# Side-chain replacements in a minibinder against a bacterial nucleotidyltransferase

The target is a bacterial nucleotidyltransferase.

Target sequence: MKLDLSSFERALAALDRGLVRAAGAPGDEELRDACIQRFEFTFELAWKMLKRRLESDLPNPQEVDTMSYRGLIRTGAEQGLIDNVSAWFVYRDKRNLTSHTYDAAKAQEVFGVLADFARDARTLLQRLTQRGASDA

Starting minibinder: SSPRRRAFFSFHRRQMDLLRNDAPASEFAALAREKRRYMRDNGLEDDVLGQAGIENAEIGIPEAAESPERAEELLAQ

This is the structural model for those sequences.
């Protein structure tokens, strides 16, 4: 089954552009907040695509359906899709902080991991794409 | 702190609910049109935070990826 990665790819590209723009204007709180909103959207798509890939690849998709986030990330690592499990736990923690980023200190905390997230999400997208090509 | 910032955070929360619930494209489009109207009514069409949310809405509408003209058509209605 072919996995449609187009939304994840477009979301990640938008996040990348936002991060480039924010790097050119350090301290711009509106650019920061925009990056955080793009992050939250991209993160949701990333783990959904990982989940769908694992459901397609593993013998018991119902077991994948019921996995916790931590289980999903560990399984992704076992399957060669995720290199740095602990980083993905940090990204989920920062994603959980996004409901509190009306507070500038929390917003800066989330923003501080977004370059690392974008890099790791790009790797995940590339690996998901390669697995989709193998399915053909 | 501003009413503008609060409004954009509220729009974002609603958009994330749509994404989490696998809402149909029509709901993403309706929310995006509501947000564009808010931005227009308040002179915020160039607001970076507002534009980020519009782009996320386009991502949630697969038909919008067909062309920039299709995206504009869907979001203008």

The structures here are all computed, so every effect on binding is a prediction and not a measurement.

## 1. E55M

The E55M candidate should bind the target about as well as the starting design, which is the current lead. Glu55, in the binder's third helix, forms salt bridges with target Arg17 and Arg38. Methionine has no charge to offer and only grazes those arginines and target Ala14. Binder Phe28 also loses touch with target Phe41, and binder Glu58 drops a backbone hydrogen bond to target Arg10.

The salt bridges appear to add little net benefit, perhaps because charged groups pay to shed water before pairing. Glu55 stays.

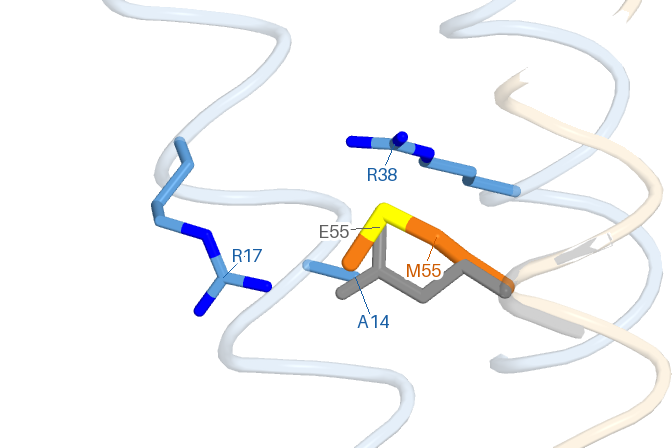
E55M beside target Ala14, Arg17 and Arg38, with the old side chain in gray, the new one in orange and target residues in blue. The close-ups each come from a single predicted structure, whose polar contacts are dashed; the text follows the consensus of the predictions, so the two can differ.

## 2. E55D

The predicted effect of E55D on binding, judged against the current lead, is neutral. Aspartate keeps the negative charge on a shorter arm, so it still pairs with target Arg38 but no longer with Arg17. Elsewhere, binder Val48 picks up target Glu30 and binder Asn56 hydrogen bonds to the backbone of target Gln37, while binder Ser1 leaves target Tyr102.

With glutamate, aspartate and methionine all faring alike, position 55 looks tolerant. The lead is unchanged.

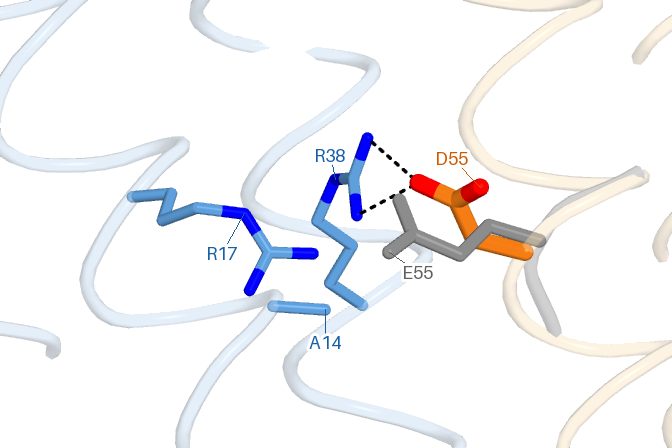
E55D with target Ala14, Arg17 and Arg38.

## 3. L49N

For L49N, predicted binding worsens sharply. Leu49, in the binder's third helix, lies against target Asp33, Ala34 and Gln37. With asparagine there, the binder cannot be placed reliably, so there are no new contacts to interpret.

A plausible reading is that leucine covers the alanine and the nonpolar portions of its neighbors, a job that a smaller, polar amide does poorly. Leu49 is kept.

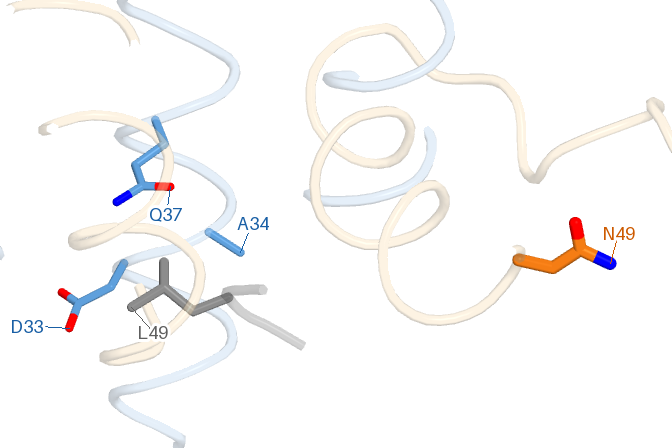
L49N, with the variant laid onto the earlier design's pose, near target Asp33, Ala34 and Gln37.

## 4. Q15L

Following Q15L, the binder is expected to hold the target more strongly. Gln15, in the binder's first helix, rests against target Phe41, and leucine keeps that same partner. Binder Phe28 no longer reaches the ring.

The gain probably comes from the quality of the contact: an aromatic ring is well served by a hydrocarbon neighbor that has no polar groups to bury. Q15L is carried forward in the new lead.

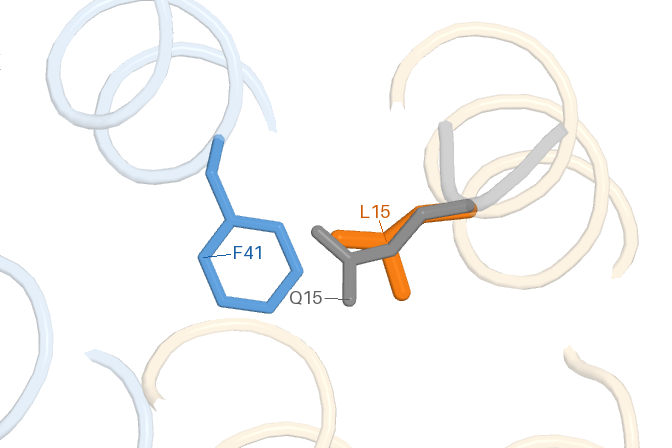
Q15L next to target Phe41.

## 5. L15Y

The L15Y candidate should bind less tightly than the current lead. Tyrosine still meets target Phe41, as leucine does. Farther away, binder Arg5 loses its hydrogen bond to the backbone of target Tyr102, and binder Leu49 comes off target Ala34.

Pairing aromatic rings does not automatically help. The bulkier, stiffer side chain may nudge the binder out of its best fit, which suggests that this position prefers a nonpolar residue of moderate size. Leu15 stays.

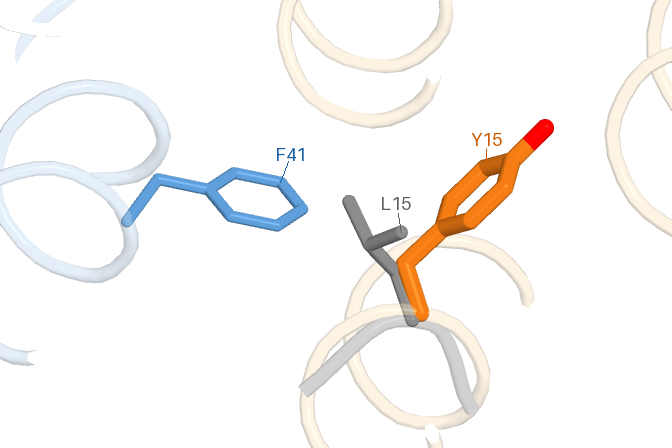
L15Y next to target Phe41.

## 6. M16K

Judged against the current lead, M16K brings a large reduction in predicted binding. Met16, in the binder's first helix, spreads across target Glu40, Phe41 and Glu44. Lysine makes a salt bridge with Glu40 but gives up the other partners. Binder Arg5 also loses contact with target Tyr102, and binder Glu66 ends up near the like-charged target Asp4.

The neighboring glutamates make a positive charge look attractive on paper. However, methionine's likely job is to cover the phenyl ring and the glutamates' carbon stems, and an ion pair does not appear to make up for that. Met16 is kept.

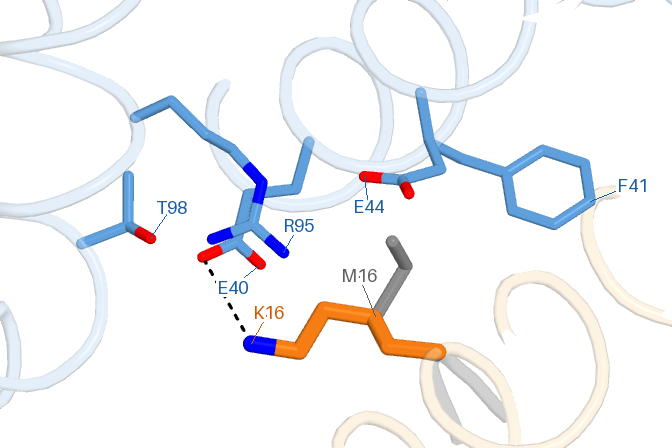
M16K among target Glu40, Phe41, Glu44, Arg95 and Thr98.

## 7. I54V/N56L

With I54V/N56L, both in the binder's third helix, predicted binding improves. Position 54 has no consistent target contact as either isoleucine or valine. Asn56 touches target Phe41, whereas Leu56 also reaches Gln37 and Arg38. Binder Glu55 loses its salt bridge to Arg38 along the way.

The broader nonpolar contact at 56 is an appealing explanation, and it resembles the amide-to-leucine change at 15. Neither replacement is tested alone, though, so the credit belongs to the pair. Both join the lead.

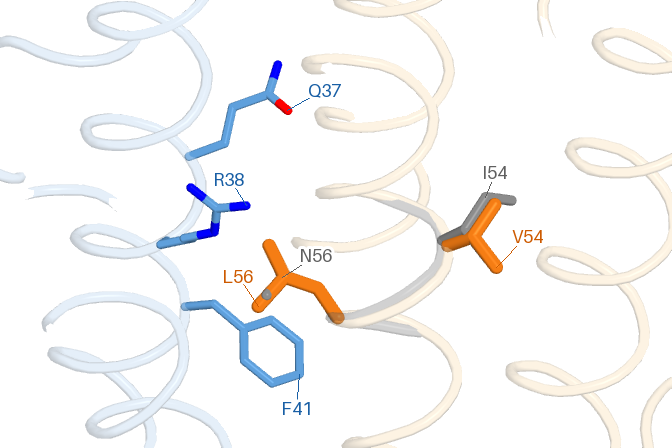
I54V/N56L with target Gln37, Arg38 and Phe41.

## 8. P62I

After P62I, the modeled binder grips the target more strongly than the current lead does. Pro62, late in the binder's third helix, only skims target Asp4 and Ser7. Isoleucine settles against target Arg10, which binder Ala65 now leaves. Binder Glu63 gains a hydrogen bond to target Ser7 and contact with Leu45, and binder Leu19 gains packing against target Lys48. Binder Ile59 loses its backbone hydrogen bond to Ser7.

Isoleucine can lie along the carbon stem of an arginine, and removing proline also restores a backbone NH that a helix can use. Either could contribute. P62I goes into the lead.

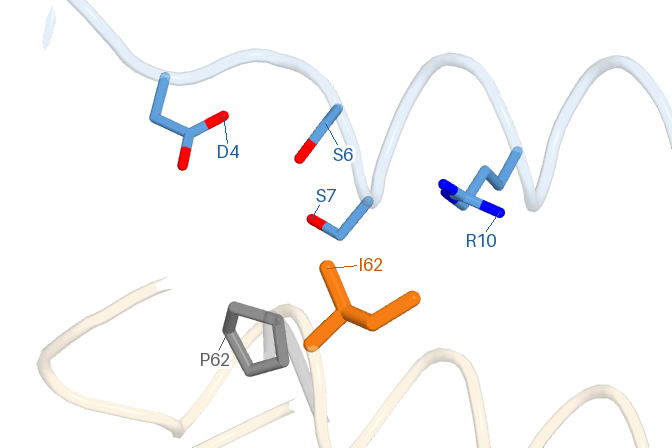
P62I near target Asp4, Ser6, Ser7 and Arg10.

## 9. L56F

The L56F candidate is expected to bind less tightly than the current lead. Like Leu56, phenylalanine contacts target Arg38 and Phe41, but it trades Gln37 for Ala11 and Ala14. The start of the binder's third helix changes partners too: Val48 moves from target Leu31 to Arg21, and Leu49 from target Asp33 to Glu30.

The larger ring seems to find room at the expense of its neighbors' fit, so reaching more of the target locally need not be a gain. Leu56 stays.

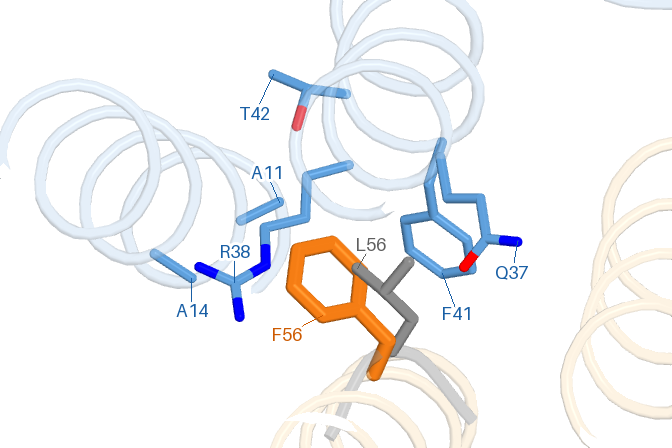
L56F with target Ala11, Ala14, Gln37, Arg38, Phe41 and Thr42.

## 10. A52K

The computed effect of A52K is a reduction in binding relative to the current lead. Ala52, in the binder's third helix, sits against target Ala34. Lysine instead runs alongside target Arg38, bringing its positive charge close to both that residue and Arg21. Binder Val48 loses target Leu31, and binder Leu49 loses target Gln37.

Charge repulsion and extra bulk could both be responsible, since a close alanine-to-alanine contact leaves little spare room. Ala52 is kept.

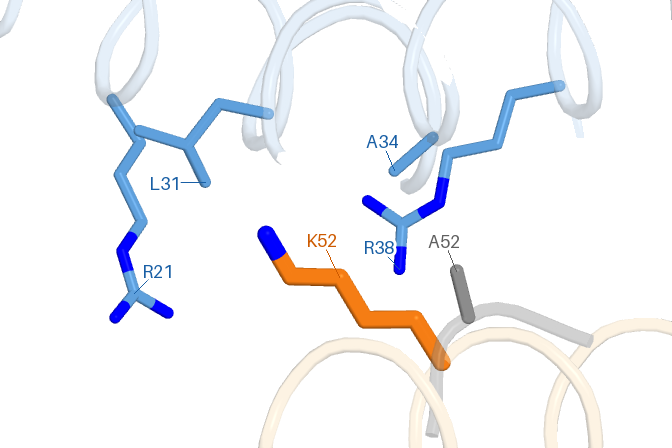
A52K near target Arg21, Leu31, Ala34 and Arg38.

## 11. A52V

For A52V, predicted binding worsens. The binder shifts on the target, and valine ends up against target Arg10 and Phe41, away from the Ala34 that alanine touches. In this pose, binder Arg5 abandons its salt bridge with target Asp33 and takes over target Glu30 from binder Arg4.

Valine is uncharged, so repulsion cannot account for both results at 52. Size is the common factor, and even a small branched side chain may be too much for the original fit. The lead keeps alanine.

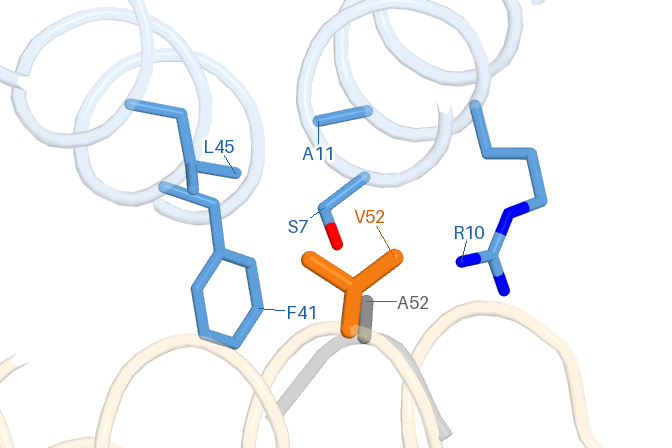
A52V, with the old binder laid onto the new pose, beside target Ser7, Arg10, Ala11, Phe41 and Leu45.

## 12. E63Y

Following E63Y, the binder should hold the target about as strongly as before. Glu63, toward the end of the binder's third helix, hydrogen bonds to target Ser7, touches Leu45 and forms a salt bridge with Arg52. Tyrosine lies against target Leu45, Lys48, Met49 and Arg52, and hydrogen bonds to the arginine.

This looks like an even exchange of polar interactions for broader packing. With no clear gain, Glu63 stays.

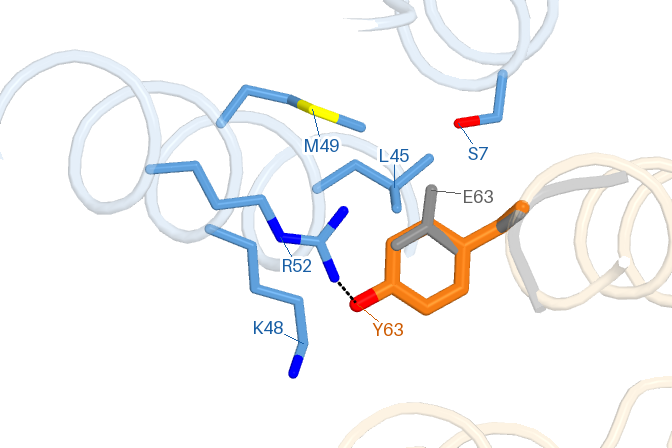
E63Y with target Ser7, Leu45, Lys48, Met49 and Arg52.

## 13. L56Y/I59L

The L56Y/I59L candidate should bind far less tightly than the current lead. Tyr56 keeps target Arg38 and Phe41, leaves Gln37, and reaches Ala11 and Ala14, with a hydrogen bond to the Ala11 backbone. Leu59 retains isoleucine's contacts with target Arg10, Ala11 and Phe41 but not Ser7. Binder Ala52 loses target Ala34, and binder Ile62 loses target Arg10.

The partners of Tyr56 resemble those of Phe56, so an oversized ring may again be unsettling the third helix. The share due to I59L cannot be separated out. Neither replacement is kept.

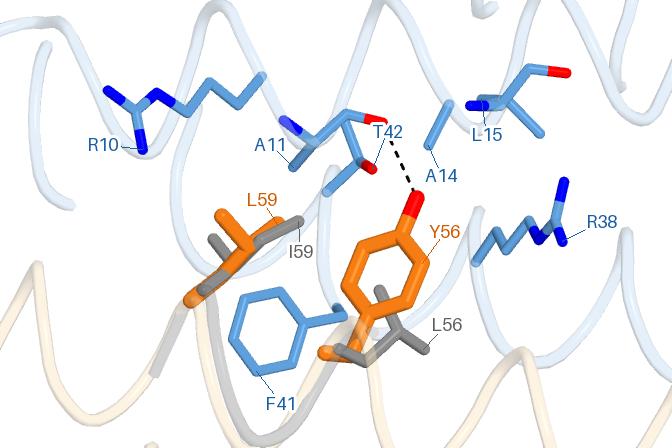
L56Y/I59L with target Arg10, Ala11, Ala14, Leu15, Arg38, Phe41 and Thr42.

## 14. M16K/E63I

Against the current lead, the predicted effect of M16K/E63I is a reduction in binding. Lys16 again pairs with target Glu40 and gives up Phe41 and Glu44, while binder Arg20 loses its own salt bridge to Glu40. Ile63 contacts target Ser7, Phe41 and Leu45, but lacks glutamate's hydrogen bond to Ser7 and salt bridge to Arg52.

M16K is the likely liability, given its effect alone in an earlier lead. That difference in background means we cannot tell whether E63I helps or hurts. The lead is unchanged.

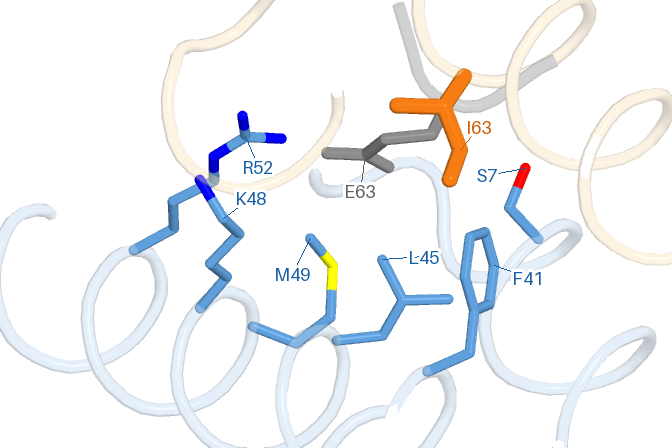
E63I with target Ser7, Phe41, Leu45, Lys48, Met49 and Arg52.

## 15. R13N/L19I

With R13N/L19I, both in the binder's first helix, predicted binding holds. Arg13 forms a salt bridge with target Glu40, whereas asparagine finds no consistent partner. Ile19 preserves leucine's contacts with target Phe41, Glu44 and Lys48, including the backbone hydrogen bond to Lys48, and adds Leu45. Binder His12 gains packing against target Glu40.

Both replacements may be harmless, or a loss at one may offset a gain at the other. Neither is carried forward.

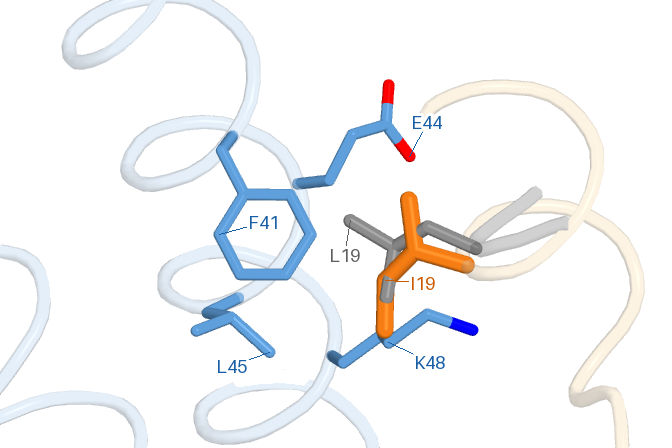
L19I beside target Phe41, Glu44, Leu45 and Lys48.

## 16. R20M

After R20M, the binder is expected to bind about as strongly as the current lead. Arg20, in the binder's first helix, forms salt bridges with target Glu40 and Glu44 but also sits near the positive target Arg95. Methionine keeps only the packing against Glu44.

Removing the charge takes away attraction and repulsion together, and these may roughly cancel. Arg20 stays.

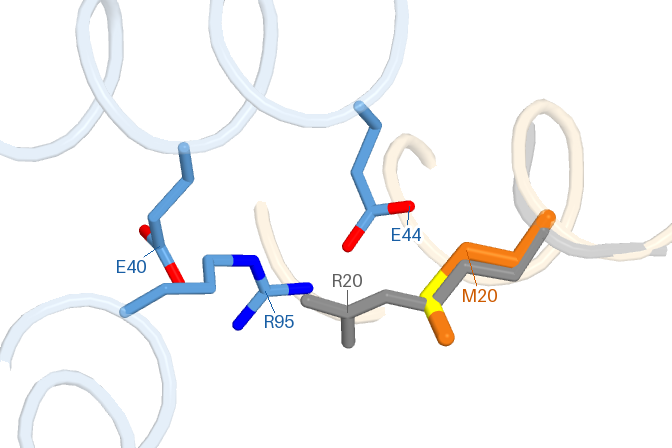
R20M near target Glu40, Glu44 and Arg95.

## 17. R5Q

The R5Q candidate should bind about as well as the current lead. Arg5, early in the binder's first helix, pairs with target Asp33, hydrogen bonds to the Thr101 backbone and leans on Tyr102, all while close to the like-charged Arg32. Glutamine makes no lasting contact with the target.

The contacts do not readily explain why losing so much costs so little, although relief from Arg32 may offset part of it. Arg5 is kept.

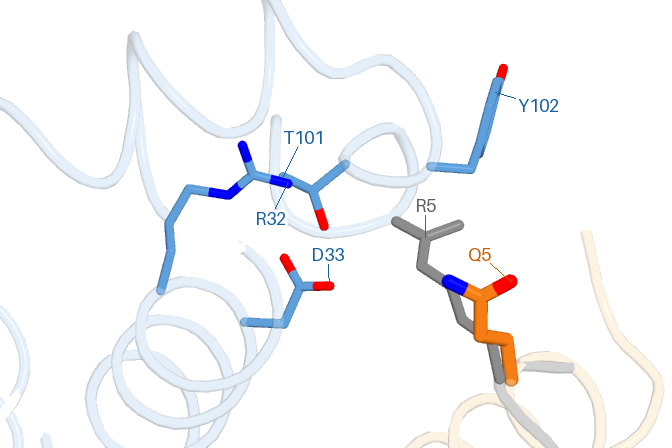
R5Q with target Arg32, Asp33, Thr101 and Tyr102.

## The best design and what the target wants

The best design overall is candidate 8, which carries Q15L/I54V/N56L/P62I. It has a confidently modeled interface and is predicted to bind far better than the starting design.

Final sequence: SSPRRRAFFSFHRRLMDLLRNDAPASEFAALAREKRRYMRDNGLEDDVLGQAGVELAEIGIIEAAESPERAEELLAQ

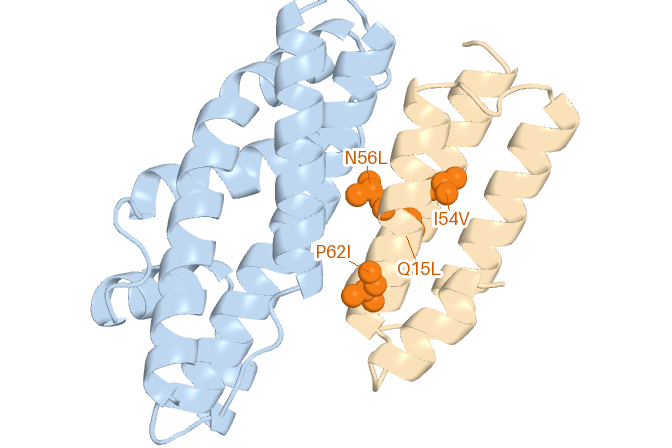
The whole final complex, with the target in pale blue, the binder in pale orange and side chains that differ from the start as orange spheres.

The predictions favor nonpolar side chains of moderate size around target Phe41, supplied by binder Leu15, Met16, Leu19, Leu56 and Ile59. Along the binder's third helix, they also favor leucine at 49 over target Asp33, Ala34 and Gln37, a small alanine at 52 facing target Ala34, and isoleucine over proline at 62 beside target Arg10.

The charged binder positions 5, 20, 55 and 63 look more flexible, as each can individually give up its salt bridges with little predicted change. The things to avoid are aromatic rings at 15 or 56, added bulk at 52, and polar or charged replacements for the nonpolar side chains at 16 and 49, even where a new salt bridge is on offer.